# A nanobody against a MIP18 family-like domain

The target is a MIP18 family-like domain-containing protein from unclassified Candidatus Omnitrophota.

Target sequence: MPTREEVIEAVKQVYDPEIPVNVYDLGLIYEINVQGQKVVLKMTLTSQGCPSARELPDMVRTRIAVLPNVQDVDVQLVWDPAWNPSMISPQGKQILKLEDEY

Starting nanobody, numbered sequentially along the chain: QVQLQESGGGLVQAGGSLRLSCAASGSISSIYSLGWYRQAPGKLRELVAAIYGSGITFYADSVKGRFTISRDNAKNTVYLQMNSLKAEDTAVYYCNALRIRRDELYNYWGQGTQVTVSS

Modelled complex:
Amino acid sequence: MPTREEVIEAVKQVYDPEIPVNVYDLGLIYEINVQGQKVVLKMTLTSQGCPSARELPDMVRTRIAVLPNVQDVDVQLVWDPAWNPSMISPQGKQILKLEDEY
Amino acid sequence: QVQLQESGGGLVQAGGSLRLSCAASGSISSIYSLGWYRQAPGKLRELVAAIYGSGITFYADSVKGRFTISRDNAKNTVYLQMNSLKAEDTAVYYCNALRIRRDELYNYWGQGTQVTVSS
Repeated sequence: MPTREEVIEAVKQVYDPEIPVNVYDLGLIYEINVQGQKVVLKMTLTSQGCPSARELPDMVRTRIAVLPNVQDVDVQLVWDPAWNPSMISPQGKQILKLEDEY
Repeated sequence: QVQLQESGGGLVQAGGSLRLSCAASGSISSIYSLGWYRQAPGKLRELVAAIYGSGITFYADSVKGRFTISRDNAKNTVYLQMNSLKAEDTAVYYCNALRIRRDELYNYWGQGTQVTVSS
């Protein structure tokens, strides 16, 4: 049975094609549900219009699928809520040095 | 508004080195995360290296130990030193500058420079 932590570490290997942050720390992963040997994951994209980003769900699915004891991966692309930069994790914000310049 | 222009690409034999430069038309500072991406024919654009506003660097596994990203804020320039080049490094390399602020994303791209590694 895969652990949630193993799934998170696998997802952290996938980077956004336009923002230099992995998809987990970027805040694109809305849900991770481990159901025995099945992983169900809900995620979004930073925008609907980037063709390269539309391959991200498959990249995520592939990285999870190679984990030990995973037999099925269901990656669901969702658009609600819409992603915004406030969803970036504390670690992602620290790395990017997000500050108010005004 | 930031405009970016890459240079330093070209044809090089495997095992060789190139240094890519990316000149910015506006001031870049530590609030920008700077990166190099590449796209080979028929492949998706992928992150190669980044230097974040924090000073932390990132390298894709395929280039660790061979590539070095650096920035020179006085010259408004970001560099990618590429050593021990391999045929699989052949791609168009794009410079990127990113700032995320509150609910706004400011993402700037160069036009790309071709790197071709021959055997």

All structures and effects on binding described here were computed, and none has been tested at the bench.

## The tip of CDR3

Round 1 made the swaps p.Arg102Gly + p.Asp103Gly in the nanobody's CDR3. Both original residues brushed the target around Pro85 and Ser86, and the arginine also reached toward target Asp100 and Tyr102. Predicted affinity fell sharply, so the starting sequence remained the working design. The variant could not be placed reliably on the target. Adjacent glycines may have loosened the loop, although the loss of the charged side chains could also have mattered.

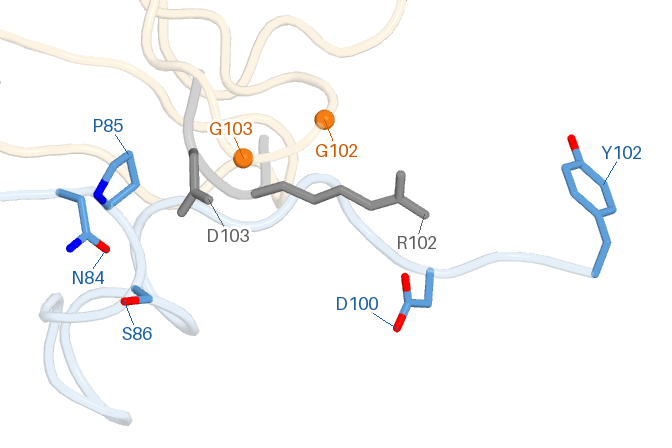
The p.Arg102Gly + p.Asp103Gly swaps near target Pro85, Ser86, Asp100 and Tyr102, with old side chains gray, new ones orange and target residues blue. Each close-up shows one of several predicted models, with close polar atoms joined by dashes; the text follows the consensus of the predictions, so the two can differ.

Round 2, p.Ile56Tyr + p.Arg102Leu, replaced the same arginine along with a CDR2 isoleucine that had no consistent target contact. This was a far poorer predicted binder and was dropped. Again no dependable binding mode emerged. The arginine's positive charge may suit the acidic end of the target, but its role could not be separated from that of the second swap.

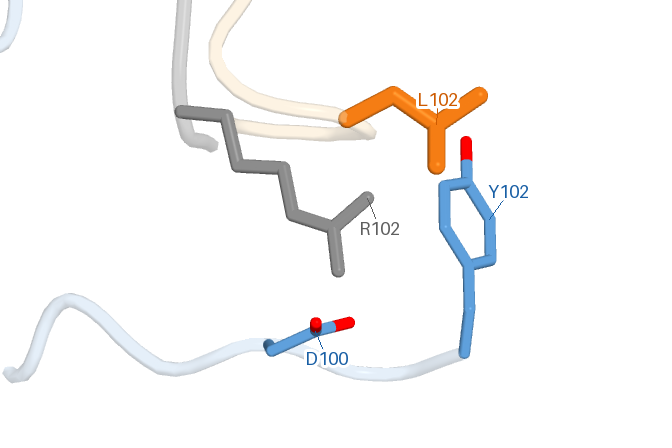
The p.Arg102Leu swap, overlaid on the earlier design's pose, with target Asp100 and Tyr102.

In round 3, p.Arg101Phe changed the neighboring CDR3 arginine, which rested against target Asp100 and Glu101. Predicted affinity was essentially unchanged, and the swap was not kept. The phenylalanine found no lasting partner. Elsewhere, binder Tyr32 met target Leu98, while binder Tyr37 lost its hydrogen bond to the target's Glu18 backbone. Despite its acidic neighbors, this arginine appeared dispensable.

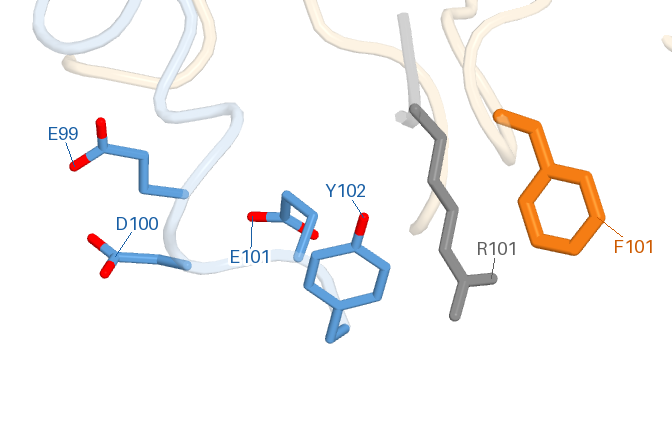
The p.Arg101Phe swap beside target Glu99, Asp100, Glu101 and Tyr102.

## CDR1, CDR2 and the target's Ile95 to Lys97 stretch

Round 4 tested p.Tyr32Asn in CDR1, where the tyrosine made no regular contact with the target. The variant was a better predicted binder and became the working design. Asn32 lay against target Leu96 and hydrogen-bonded to its backbone, while framework contacts of Tyr37 with target Glu18 and of Leu44 with target Ser52 fell away. A short amide is well suited to exposed main chain, and the new bond probably explained the gain.

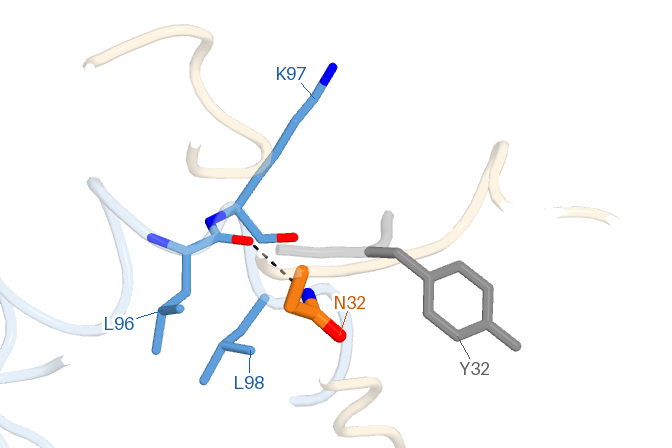
The p.Tyr32Asn swap next to target Leu96, Lys97 and Leu98.

Round 5, p.Asn32Val + p.Phe58Ile, replaced that asparagine at target Leu96 and a CDR2 phenylalanine that leaned on target Tyr15. Predicted affinity decreased, and neither swap was retained. Val32 still touched Leu96 but could not supply the hydrogen bond, and Ile58 contacted target Tyr15 and Pro20. Binder Ser54 also lost its hydrogen bonds and packing with target Ile95. The missing polar links were a plausible cause, though either swap could have contributed.

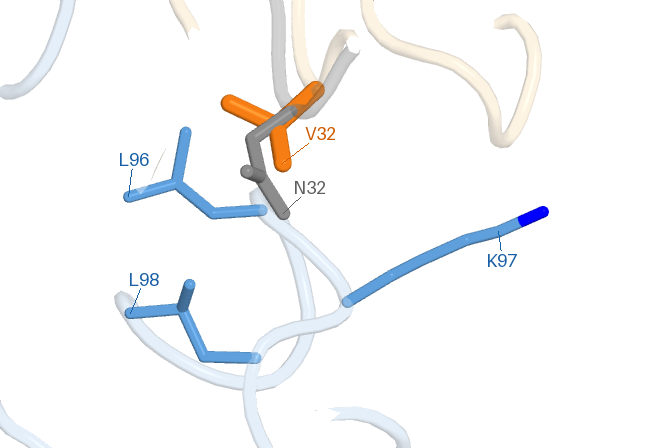
The p.Asn32Val swap with target Leu96, Lys97 and Leu98.

Round 6 brought p.Gly53Ala + p.Ile56Asp to CDR2. The glycine had skimmed target Ile95, Leu96 and Lys97, and the isoleucine now just reached Ile95. Predicted affinity increased, and both swaps entered the working design. Ala53 settled against Lys97, Asp56 stayed at the edge of Ile95, and binder Leu98 eased away from target Ile19. The added methyl may have improved the fit, or aspartate may have suited a largely exposed position better than isoleucine did.

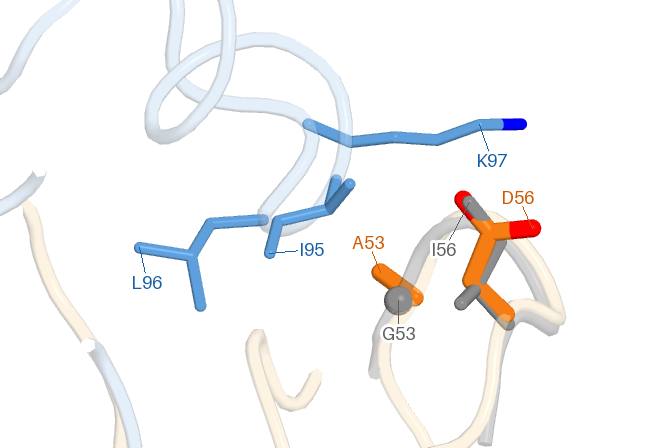
The p.Gly53Ala + p.Ile56Asp swaps alongside target Ile95, Leu96 and Lys97.

## Around the target's Pro20 loop

In round 7, p.Leu98Pro altered a CDR3 leucine in light contact with target Ile19, Pro20 and Leu96. The result was a much poorer predicted binder and was discarded. Proline sat more closely against Ile19 and Pro20, but binder Asn32 and Tyr52 both let go of target Leu96. Its constrained backbone may have reshaped the base of CDR3, trading a local fit for contacts in the other loops.

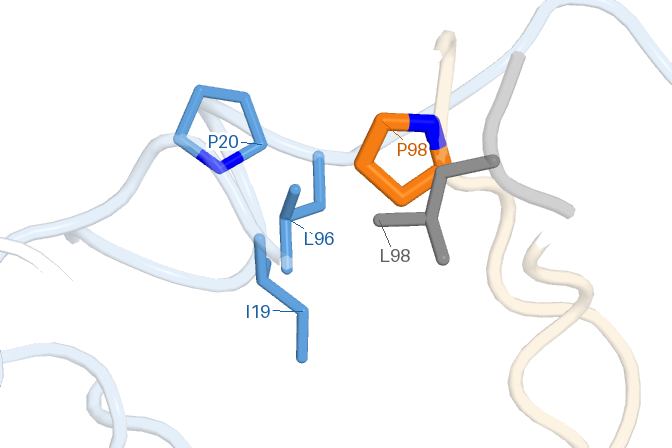
The p.Leu98Pro swap among target Ile19, Pro20 and Leu96.

Round 8 combined p.Ser33Thr + p.Arg102Phe. The CDR1 serine grazed target Pro20 and Leu96, and the arginine by now had a backbone hydrogen bond with target Tyr102. Predicted affinity dropped steeply, leaving the working design as it was. Thr33 pressed against Pro20, but Phe102 kept only a glancing contact with Tyr102, and binder Ser54 came off target Ile95. Every replacement of Arg102 had now accompanied a large loss, although always with another swap present.

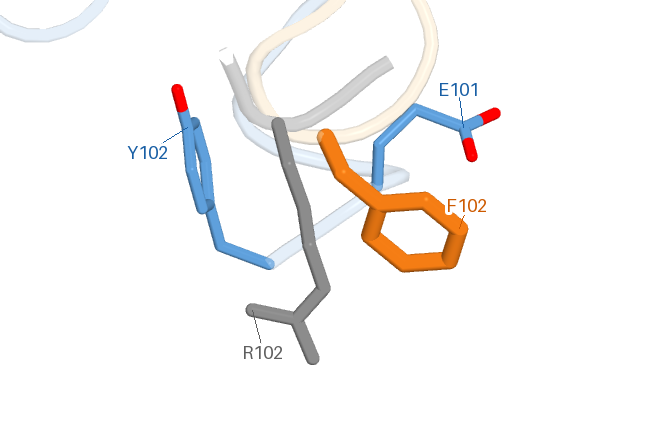
The p.Arg102Phe swap near target Glu101 and Tyr102.

Round 9 examined p.Tyr52His. This CDR2 tyrosine bridged two parts of the target, hydrogen-bonding to the Pro20 backbone while lying against Pro20, Ile95 and Leu96. The histidine variant was a poorer predicted binder and was set aside. It preserved the hydrogen bond and the Pro20 and Ile95 contacts but no longer reached Leu96. The smaller, more polar ring probably filled this hydrophobic space less well.

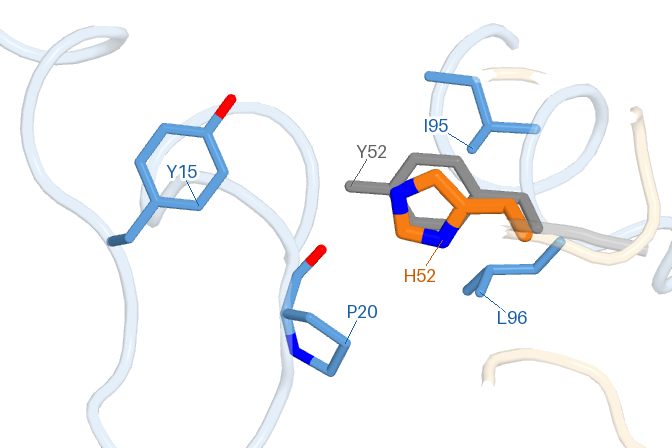
The p.Tyr52His swap with target Tyr15, Pro20, Ile95 and Leu96.

Round 10, p.Ala53Leu + p.Leu105Val, enlarged the CDR2 residue touching target Lys97 and shortened a CDR3 residue touching target Ile19 and Trp83. Predicted affinity held about level, and the pair was not adopted. Leu53 still met Lys97. Val105 kept only Trp83, but binder Leu98 moved back against Ile19, which may have compensated.

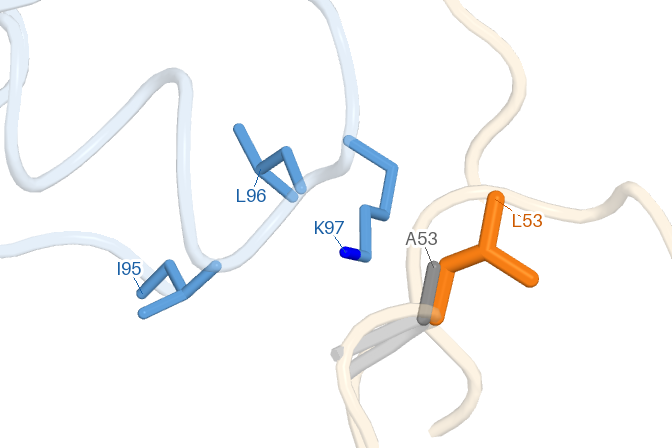
The p.Ala53Leu swap beside target Ile95, Leu96 and Lys97.

In round 11 the swaps were p.Phe58Leu + p.Leu98His, affecting the ring against target Tyr15 and the leucine loosely facing target Ile19, Pro20 and Leu96. Predicted affinity decreased greatly, and both were rejected. Leu58 kept Tyr15, although binder Leu47 lost it. His98 touched Ile19 and hydrogen-bonded to the target's Glu18 backbone, while binder Asn107 shifted its own bond from that backbone to the Glu18 side chain. The new bond may not have repaid a polar ring in nonpolar surroundings, or weaker coverage of Tyr15.

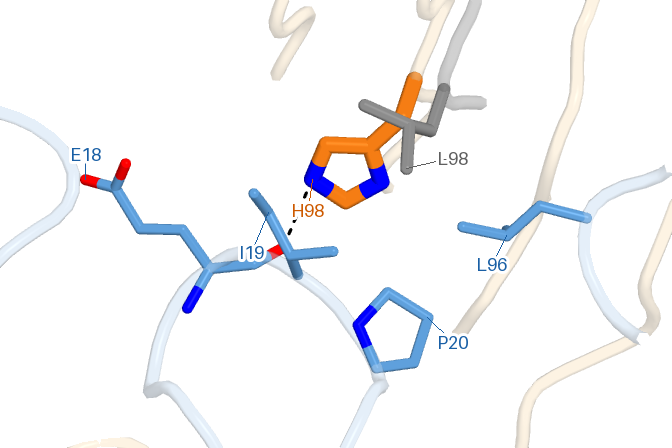
The p.Leu98His swap with target Glu18, Ile19, Pro20 and Leu96.

## CDR2 and its neighbors at Pro20 and Ile95

Round 12 tried p.Ser54Met + p.Phe58Leu, again replacing the ring at target Tyr15. The serine nestled against target Ile95 and hydrogen-bonded to its backbone through both main chain and side chain. This variant was a far poorer predicted binder and went no further. Met54 gave up Ile95 for target Lys97, and Leu58 touched Tyr15 and Pro20. New framework contacts from Leu44 and Arg45 to target Ser52 did not make up the difference. Losing the Ile95 anchor was a likely cost, but p.Phe58Leu had featured in the previous decline too.

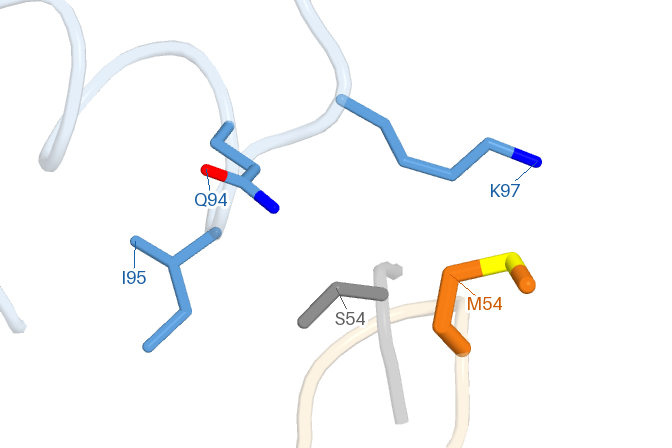
The p.Ser54Met swap near target Gln94, Ile95 and Lys97.

Round 13, p.Tyr52Phe, removed only the hydroxyl from the ring that bonded to the target's Pro20 backbone and touched Pro20, Ile95 and Leu96. Predicted affinity fell by a wide margin, so tyrosine stayed. Phenylalanine retained the nonpolar contacts, but the hydrogen bond vanished and binder Ser54 detached from Ile95. Since histidine had kept that bond and cost less, the polar link probably helped hold CDR2 in register.

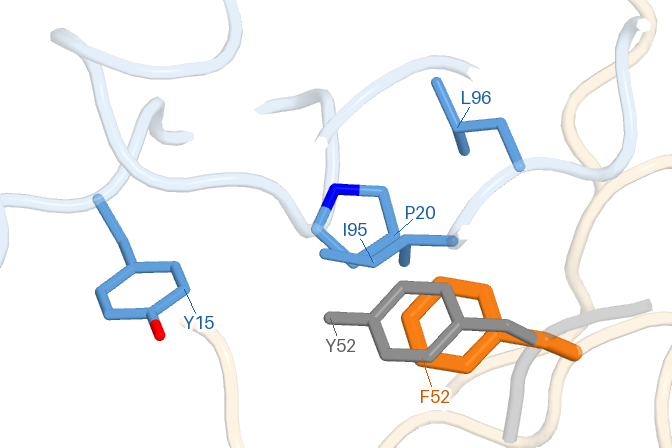
The p.Tyr52Phe swap amid target Tyr15, Pro20, Ile95 and Leu96.

Round 14 paired p.Asn32Tyr + p.Tyr52Phe, changing the side chains that hydrogen-bonded to the backbones of target Leu96 and Pro20. It gave a much poorer predicted binder, which was not carried forward. The complex could no longer be modeled with confidence. That agreed with the single swaps, which had favored asparagine at 32 and tyrosine at 52.

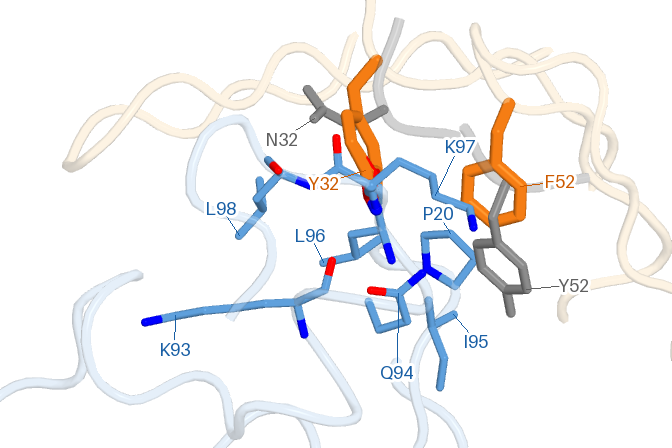
The p.Asn32Tyr + p.Tyr52Phe swaps with target Pro20 and the stretch from Lys93 to Leu98.

## The flanks of the interface

Round 15 put p.Leu98Met at the CDR3 position lightly touching target Ile19, Pro20 and Leu96. Predicted affinity hardly moved, and leucine was retained. Methionine leaned on Leu96, while binder Ser33 met Pro20 and binder Arg45 formed a salt bridge with target Glu18. A flexible, nonpolar side chain seemed acceptable here, in contrast to the proline and histidine variants.

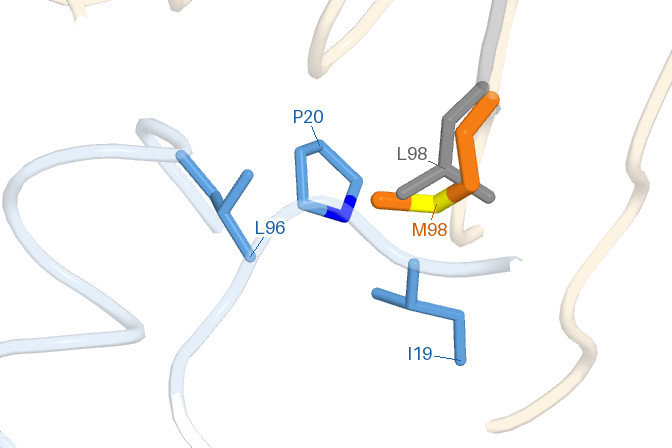
The p.Leu98Met swap facing target Ile19, Pro20 and Leu96.

Round 16 introduced p.Ser33Ala + p.Asn107Thr. The serine lay just within reach of target Pro20 and Leu96, and the CDR3 asparagine hydrogen-bonded to the target's Glu18 backbone. The pair made a better predicted binder and became the working design. Neither new residue did more than graze the target, and binder Tyr52 lost packing against Pro20 and Leu96. Framework Tyr37, however, gained hydrogen bonds to the backbones of target Asp16 and Ile19, plus contact with Pro20. The benefit was probably indirect, with the loop seating differently against the framework, and could not be assigned to either swap alone.

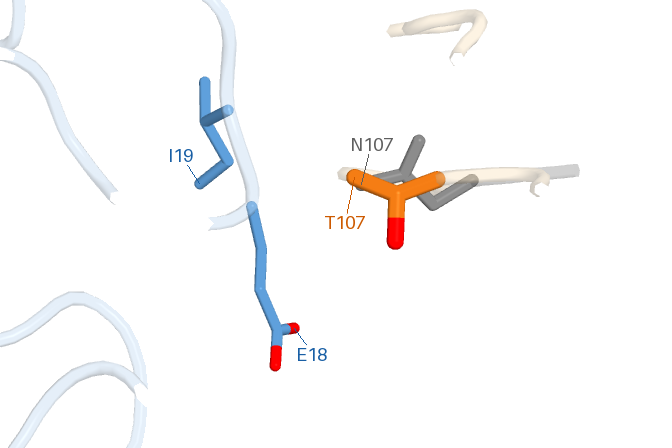
The p.Asn107Thr swap next to target Glu18 and Ile19.

In round 17, p.Ala53Gly + p.Ile100Val trimmed two side chains. The alanine touched target Lys97 and shared a main-chain hydrogen bond with Ile95, and the CDR3 isoleucine rested on target Leu98. Predicted affinity was much the same, so the working design stood. Gly53 kept the hydrogen bond but lost Lys97, Val100 still reached Leu98, and binder Arg102 lost its bond to target Tyr102. Together with round 10, this suggested that side-chain size at 53 mattered little.

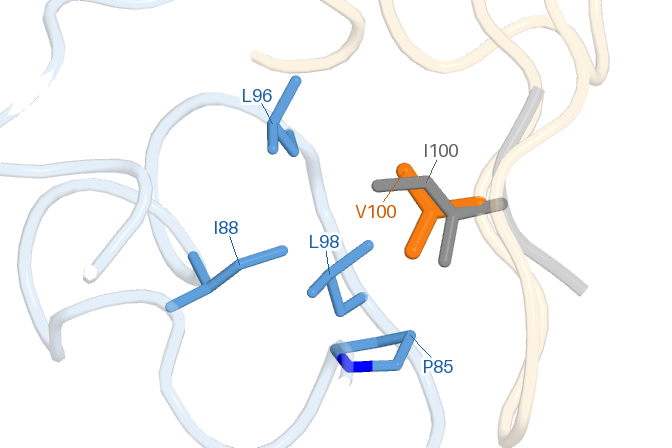
The p.Ile100Val swap with target Pro85, Ile88, Leu96 and Leu98.

Round 18, p.Ser54Asn, changed the serine that lay against target Ile95 and bonded to its backbone. The variant was a comparable predicted binder and was not taken up. Asn54 lost the side-chain hydrogen bond but kept the main-chain bond and the packing, and added contact with target Lys97. Binder Asp56 slipped off Ile95, and Arg102 again lost its bond to target Tyr102. Unlike methionine, asparagine stayed on Ile95, which suggested that this mattered more than the serine hydroxyl itself.

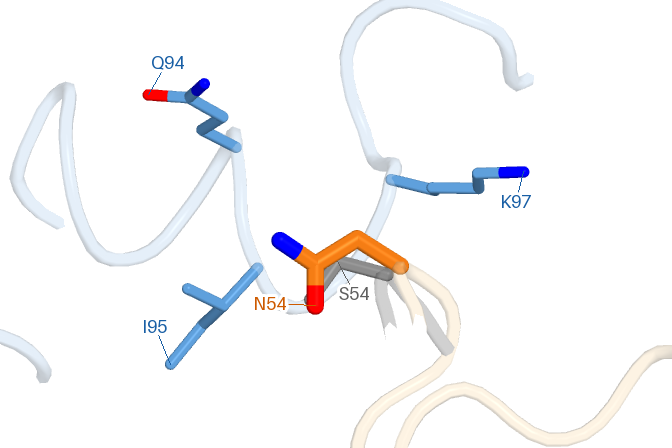
The p.Ser54Asn swap beside target Gln94, Ile95 and Lys97.

## The complete interface

The best design overall came from round 16 and carried p.Tyr32Asn + p.Ser33Ala + p.Gly53Ala + p.Ile56Asp + p.Asn107Thr. It was a far better predicted binder than the starting nanobody, with a confidently modeled interface.

Final sequence: QVQLQESGGGLVQAGGSLRLSCAASGSISSINALGWYRQAPGKLRELVAAIYASGDTFYADSVKGRFTISRDNAKNTVYLQMNSLKAEDTAVYYCNALRIRRDELYTYWGQGTQVTVSS

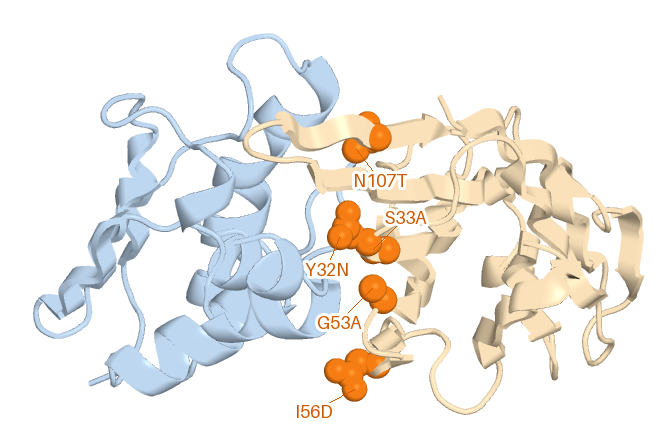
The whole final complex, with the target pale blue, the binder pale orange and side chains that differ from the start as orange spheres.

## What the target wants

The predictions favored a binder that hydrogen-bonds to exposed backbone in two places, the target's Asp16 to Pro20 loop and its Ile95 to Leu96 segment. The best-supported choices were a short amide at binder position 32 for Leu96 and tyrosine at 52 for Pro20. Position 54 suited a small polar residue, serine or asparagine, that stayed on Ile95.

The framework also carried much of the modeled interface, though it was never varied. Tyr37 bonded to the loop's backbone, Arg45 paired with target Glu18, Trp109 lay against that same glutamate, and Leu47 covered target Tyr15 and Pro20. In CDR3, leucine or methionine suited position 98, and aliphatic residues at 100 and 105 met target Leu98 and Trp83, respectively. Binder positions 53 and 101 looked permissive.

The models argued against proline at 98, loss of the hydrogen-bonding group at 52, and changes that pulled CDR2 off Ile95. They also favored keeping binder Arg102 and Phe58 and avoiding histidine at 98, although that evidence came only from paired swaps.